# A nanobody against a cupredoxin-like domain

Our target is a bacterial EfeO-type cupredoxin-like domain-containing protein: MRRLLLGAAVAAALLAACGGEEAPPAVGTPVTSATIRALPGLRFDQRQLTVAAGQAITVVLDNQEQGVPHNFTVWRDRTMQERIAGSDDCTGPCQEAVVVPPLPAGRYYFNCTIHPAEMRGDYIVR

Our starting binder is a nanobody: QVQLQESGGGLVQAGGSLRLSCAASGSGFSIIAAGWYRQAPGKQREFVAISQGDFIKYAGSVKGRFTISRDNAKNTVYLQMNSLEPEDTAVYYCNVWIGIDKYWGQGTQVTVSA

Structure prediction before any mutation:
């Protein structure tokens, strides 16, 4: 014999604010060159690059992950059957440049081929 | 076919300067981008500089000391190296992009004595 006090369900305070917000897509001017960083923990610093259609794009991989090899590779899509361009591997700290050929507007895919599950993103051409 | 010929390497004392050249033989093509890499004995090849249009990037270790440039009329890429340090000792390789194809030079030795 004792009544249990119902605790207030504060679960509704769970962050309806900015919690579910994805990073916005790149809405600005497409770039003609980019630097993408490989960071400790098998991560790129960007999950999307937005680049200009119809011109060559220089991407510099800046591998800041000491002792870990990475590359930057662009594919037609996530099946990874059609490779478009890629950097050589380098073991951090290091930098590698790659020139991606002119592409028609569309959604492409990038990854590190050594760590494809962890390091990937969209290569948006417009 | 396109062949790259590097020149301008040599022995120099620390604090000195060298200018490397990389001439692409042939005609009827345009170099889209050009770069320099280097490799010291027992080390992996490392990026030095790249130029594509107005975009230029340097490795942090050479920024402010090295300058990449191009003479498109001569299909020639240059690397001006100032304030050289013993750590700059390496074989220097140029590369160029023509279309989507990348071409490498044979390399030129740079040796910087203390």
């Amino acid at each position: 014999m004792r009544r249990l006090l119902l605790g207030a369900a504060v679960a509704a305070a769970l962050l309806a604010a900015c919690g579910g917000e994805e990073a916005p897509p790149a809405v600005g001017t497409p770039v003609t060159s980019a630097t993408i960083r490989a960071l400790p923990g098998l991560r790129f610093d960007q999950r999307q690059l937005t680049v200009a259609a119809g011109q060559a794009i220089t991407v510099v991989l800046d591998n800041q992950e000491q002792g870990v090899p990475h590359n930057f590779t662009v594919w037609r899509d996530r099946t990874m059957q059609e490779r478009i361009a890629g950097s050589d591997d380098c073991t951090g700290p290091c930098q590698e440049a790659v020139v991606v050929p002119p592409l028609p507007a569309g959604r492409y895919y990038f990854n590190c081929t050594i760590h494809p599950a962890e390091m990937r993103g969209d290569y948006i051409v417009r | 076919q396109v062949q790259l010929q590097e020149s301008g390497g040599g022995l120099v004392q620390a604090g000195g300067s060298l200018r490397l050249s990389c001439a692409a033989s042939g005609s009827g093509f345009s170099i889209i981008a050009a770069g320099w890499y280097r490799q010291a004995p027992g080390k992996q090849r490392e990026f030095v500089a790249i130029s594509q249009g107005d975009f230029i990037k340097y490795a942090g270790s050479v920024k402010g000391r090295f300058t990449i440039s191009r003479d498109n009329a001569k299909n020639t890429v240059y690397l001006q190296m100032n304030s050289l340090e013993p750590e700059d000792t390496a074989v220097y390789y140029c590369n160029v992009w023509i279309g989507i194809d990348k071409y490498w030079g044979q390399g030129t030795q740079v040796t910087v004595s203390a």

The site is mostly strand, covering target residues 33–35, 57–62 and 95–100, with loop residues around its edges. Binder Tyr37 hydrogen-bonds to target Glu96 and the Ala97 backbone, while binder Arg45 and Lys102 form salt bridges to target Asp88. CDR2 lies over target Thr58 and Val60, and CDR3 over Val99 and Pro101.

Every structure and binding effect here comes from computation, with no experiment behind it. Numbering runs sequentially along each chain, without an antibody scheme. Each design edits the incumbent, our best binder so far.

## Around target Thr58 and Ala97

We begin with I50F, A59P and K102S, a design predicted to bind far more loosely than the incumbent. No reliable pose emerges. Binder Ile50 had rested on target Thr58 and Ala97, where a ring may not fit, but the proline and the loss of the Lys102 salt bridge could also matter.

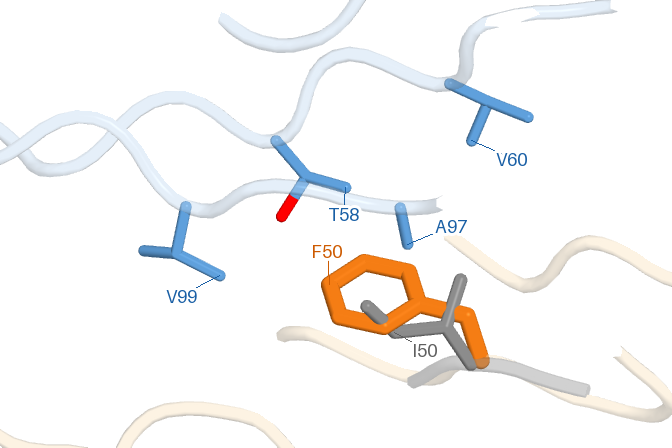
I50F overlaid on the earlier pose near target Thr58 and Ala97, with the old side chain gray, the new one orange and target residues blue. In every panel, a dashed line is a polar contact in that particular model; the text counts only contacts that most of the models share.

I50Y, Q52F and K57S leave a much weaker predicted binder. Again the pose is uncertain. Binder position 50 gets another ring, while phenylalanine cannot make the side-chain hydrogen bonds Gln52 offered target Ala56 and Thr58. Serine also has less reach toward target Val60.

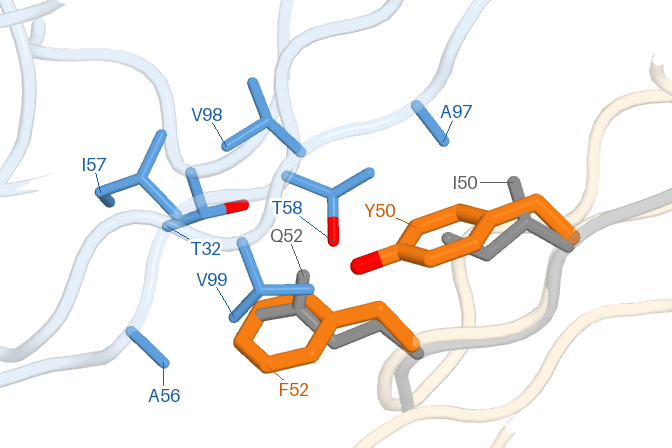
Q52F and I50Y overlaid on the earlier pose, near target Ala56, Thr58 and Ala97.

In this model, A33H and Y58V appear to make binding far worse. Binder Ala33 and Tyr58 only grazed target Val99 and Gln95, respectively, yet the complex can no longer be placed confidently. Such light contacts explain little, though histidine may need more room than there is.

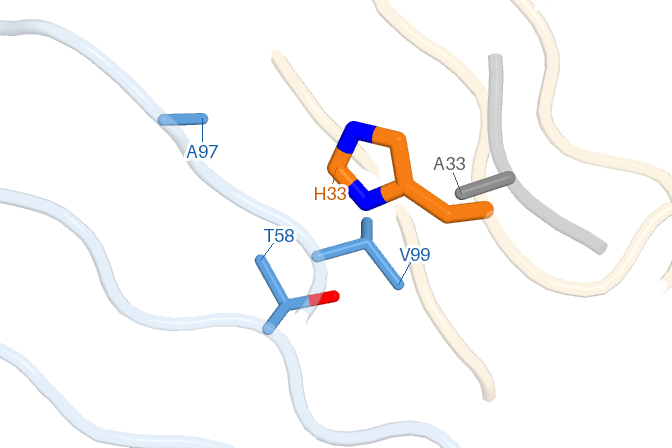
A33H beside target Thr58, Ala97 and Val99.

With Q52R, W97F and I100T, we expect the complex to form more readily, and this becomes the incumbent. Binder Arg52 keeps hydrogen bonds to target Thr58 and the Ala56 backbone and reaches the Thr32 backbone too. Binder Phe97 covers target Ala97, Val98 and Val99, where tryptophan packed only against Val99. Binder Thr100 adds that valine to its contact with target Pro101. Any of these gains might offset the packing that binder Ile50 loses.

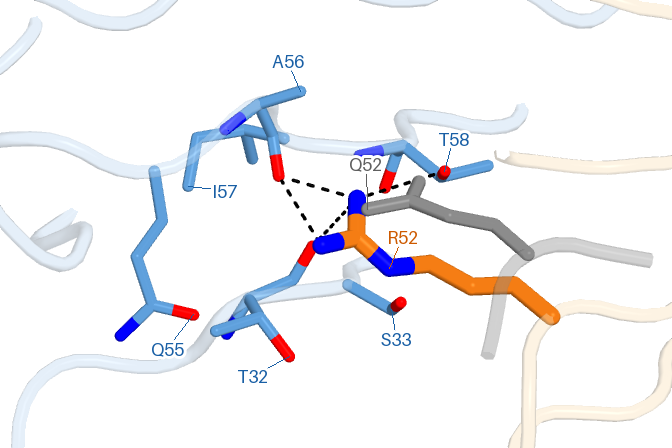
Q52R beside target Thr32, Ala56 and Thr58.

## From target Val99 across to Asp62

Compared with the incumbent, I32M, K57H and T100W produce much looser predicted binding. Binder His57 trades a salt bridge with target Asp62 for a hydrogen bond to Gln95. Binder Met32 and Trp100 both lose target Val99, with the tryptophan lying on Pro101 and Pro102. Covering that hydrophobic valine may matter.

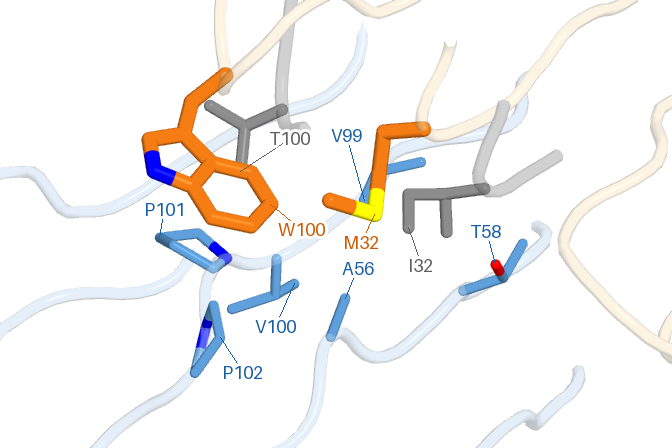
T100W and I32M near target Ala56, Val99, Pro101 and Pro102.

Next come A33V, I50V and K57Y, a design predicted to be tighter than the incumbent, which it replaces. Binder Val33 and Val50 turn glancing contacts into packing on target Val99 and Ala97, respectively, although binder Ile32 loses Val99. Binder Tyr57 spreads over target Thr35, Val60 and Asp62, exchanging the salt bridge for a hydrogen bond. A broad ring with a polar tip plausibly suits this mixed surface.

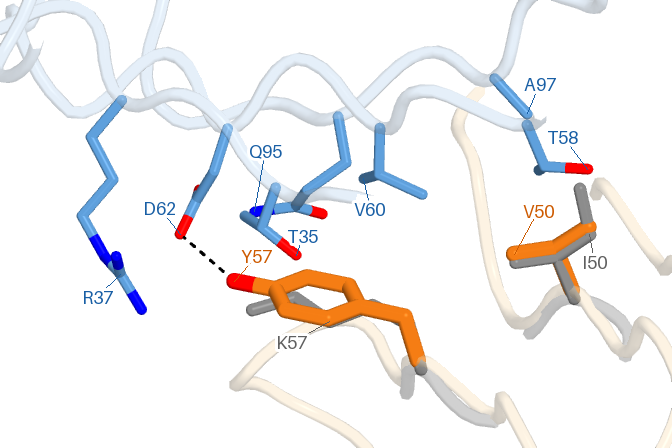
K57Y and I50V near target Thr35, Val60, Asp62 and Ala97.

V33L, F97L and G99I leave the binder far weaker in prediction. There is no dependable pose to inspect. Leucine removes the binder ring that spanned target residues 97–99, while the other edits add bulk near target Val99, so lost packing and crowding are both possible.

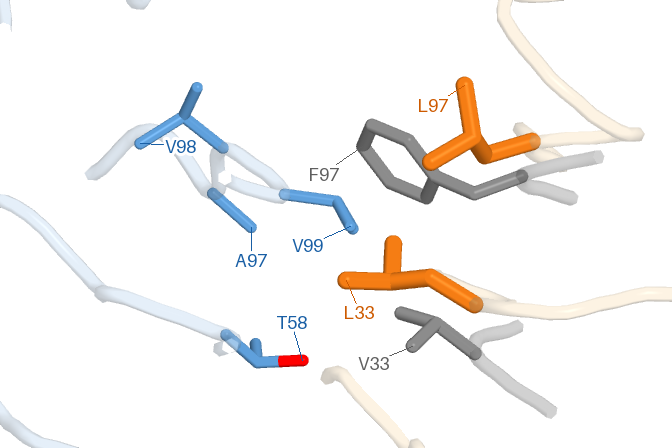
F97L and V33L near target Ala97, Val98 and Val99.

V50I and I56T appear to worsen binding in the model. Binder Ile50 only brushes target Ala97, which the smaller valine packed against, and binder Phe97 loses target Val98. Binder position 56 makes no stable contact either way. Valine may simply fit better, though the threonine could act indirectly.

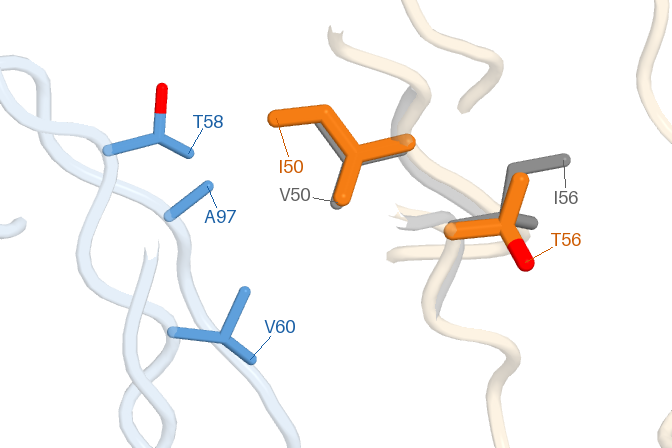
V50I and I56T, with target Thr58, Val60 and Ala97.

Given V33F and F97M, the complex is expected to form much less readily. Binder Phe33 adds a contact with target Thr58, but binder Met97 keeps only target Val99 from the ring's footprint. Hydrogen bonds from binder Tyr37 to target Glu96 and binder Arg52 to target Thr58 disappear, suggesting a wider disturbance.

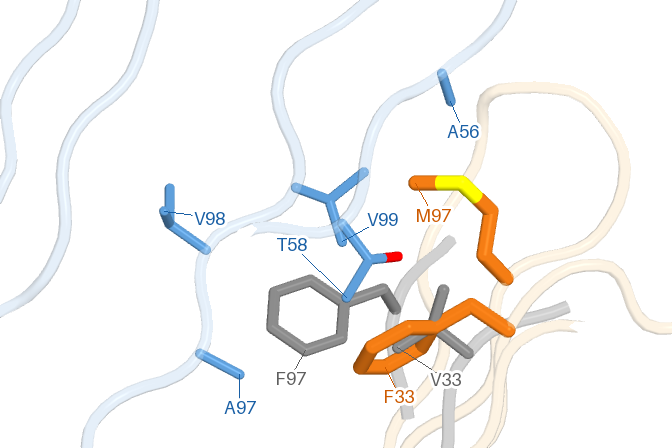
F97M and V33F near target Thr58, Ala97 and Val99.

I32L and V33A produce tighter predicted binding and give us a new incumbent. Binder Leu32 packs against target Val99, which isoleucine had stopped touching steadily, while binder position 33 returns to alanine and withdraws from it. Covering the valine from position 32 may be the better arrangement, even though binder Lys102 loses a salt bridge to target Glu96.

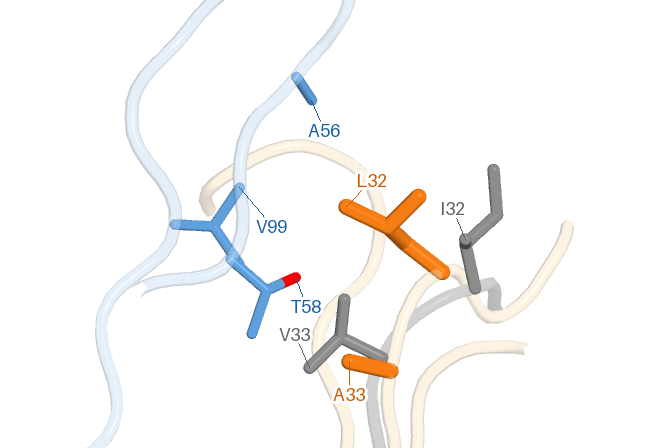
V33A and I32L near target Ala56, Thr58 and Val99.

## The CDR3 and CDR2 contact surfaces

F97V, T100Y and K102L give a design computed to be far looser than the incumbent. The model cannot settle on a pose. Binder Lys102 was only skimming the target, so the likelier causes are the lost ring at binder position 97 or a bulky tyrosine where threonine met target Val99 and Pro101.

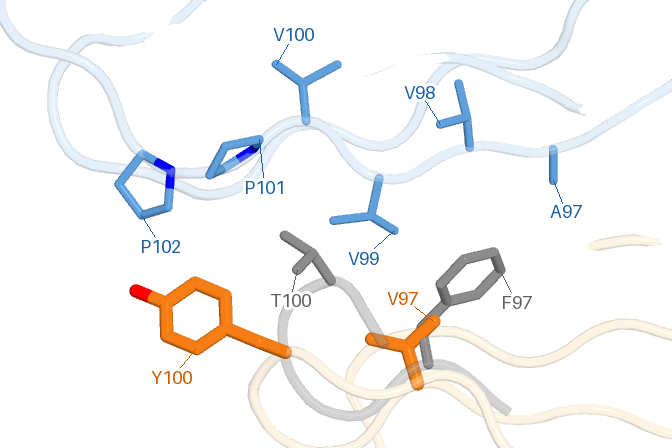
F97V and T100Y overlaid on the earlier pose, along target Ala97 through Pro102.

F55Q, Y57H and K102L leave a much weaker predicted binder. It docks differently: binder Gln55 hydrogen-bonds to the target backbone at Gly86 and Val99, and binder His57 moves toward target Pro101. Binder Leu102 just grazes target Ser33. The two original aromatics, both on target Val60, may have helped fix the orientation.

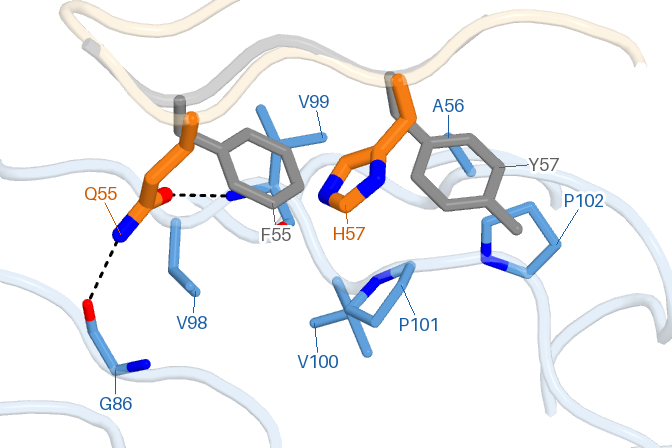
Y57H and F55Q, with the old binder overlaid on the new pose, near target Gly86, Val99 and Pro101.

In the model, R52Y and A59S seem to make the binder worse at gripping its target. Binder Tyr52 keeps the hydrogen bond to target Ala56 but loses those to Thr32 and Thr58, and binder Leu32 slips off target Val99. Binder Ser59 remains peripheral. Arginine's several donors probably suit this site better than one hydroxyl.

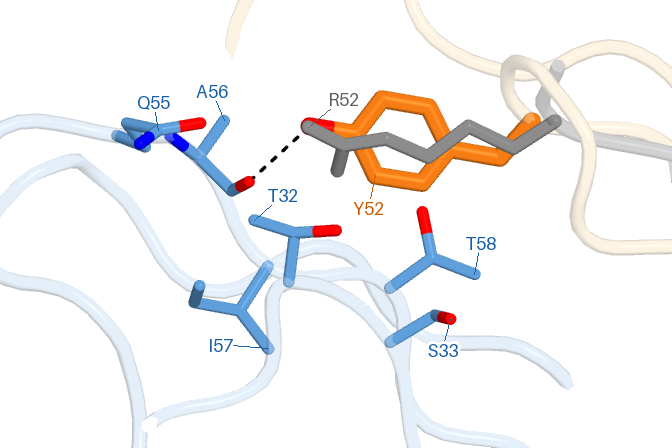
R52Y beside target Thr32, Ala56 and Thr58.

With F55Y and T100D, we expect the complex to form far less readily. Binder Tyr55 keeps its packing and even adds hydrogen bonds to target Thr35 and the Ala34 backbone. Binder Asp100, however, loses target Val99 and puts a charge beside nonpolar Pro101. That mismatch is a plausible cause, but we cannot separate the edits.

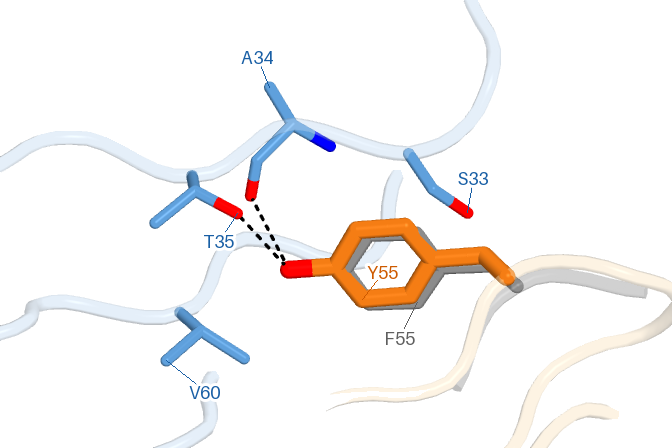
F55Y beside target Ser33, Ala34, Thr35 and Val60.

Against the incumbent, Y57H and A59E produce looser predicted binding. Binder His57 retains only target Val60, giving up Thr35, Gln95 and the hydrogen bond to Asp62. Binder Glu59 now packs against target Gln95, apparently too little to make up for the smaller ring.

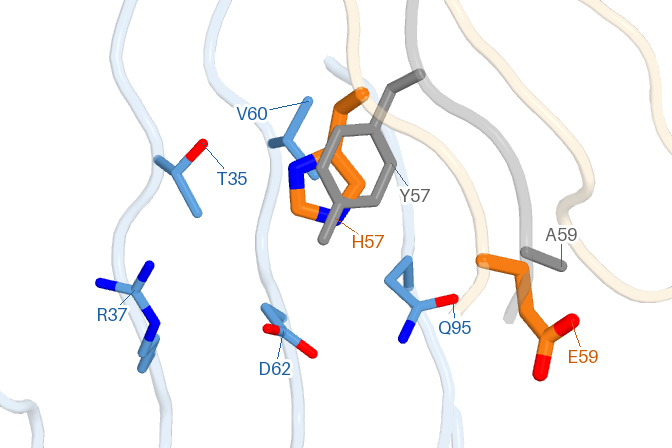
Y57H and A59E near target Val60, Asp62 and Gln95.

With L32A and G99F, the design is predicted to bind more loosely than the incumbent. Binder Ala32 no longer holds target Val99, and binder Arg52 loses its hydrogen bond to target Thr58. Binder Phe99 replaces a barely engaged glycine and reaches target Pro101 and Pro102, but that outlying packing does not seem to compensate.

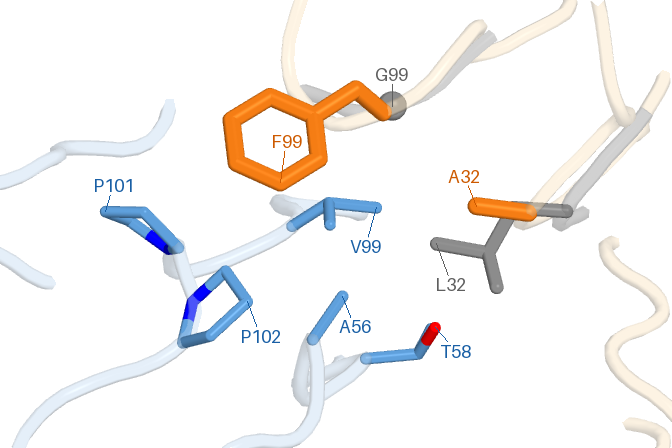
G99F and L32A near target Val99, Pro101 and Pro102.

## The whole interface

Our best design carries I32L, I50V, Q52R, K57Y, W97F and I100T. It is predicted to bind far better than the start, with a confidently modelled interface.

Its sequence is: QVQLQESGGGLVQAGGSLRLSCAASGSGFSILAAGWYRQAPGKQREFVAVSRGDFIYYAGSVKGRFTISRDNAKNTVYLQMNSLEPEDTAVYYCNVFIGTDKYWGQGTQVTVSA

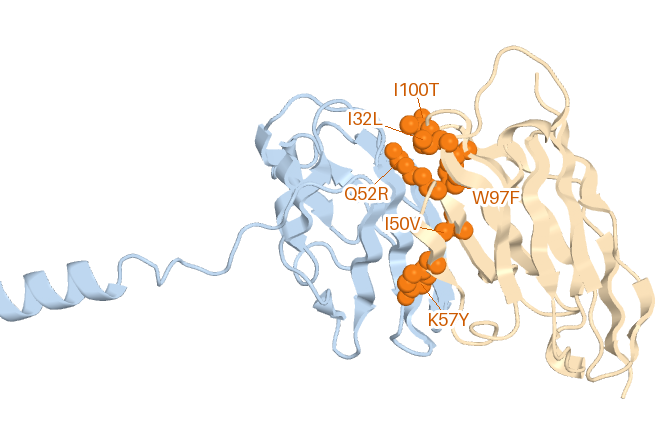
The final complex, with the target pale blue, the binder pale orange and side chains that differ from the start as orange spheres.

So what does this target want? Edits always came in groups, so each preference is an inference. The predictions favor close coverage of target residues 97–99 by binder Phe97, flanked by Leu32, compact Val50 and small, uncharged Thr100. On the neighboring strands, they favor binder Arg52 for hydrogen bonds to target Thr32, Ala56 and Thr58, with binder Phe55 and Tyr57 over target Val60 and the tyrosine bonding to Asp62. Binder framework residues Tyr37 and Phe47, never edited, hold target residues 95–97.

The predictions discourage large side chains at binder position 33, rings at 50 and 52, histidine at 57, nonaromatic residues at 97, and aromatics or negative charge at 100. Nor do they favor gaining contacts on the target's prolines at the expense of its Val99.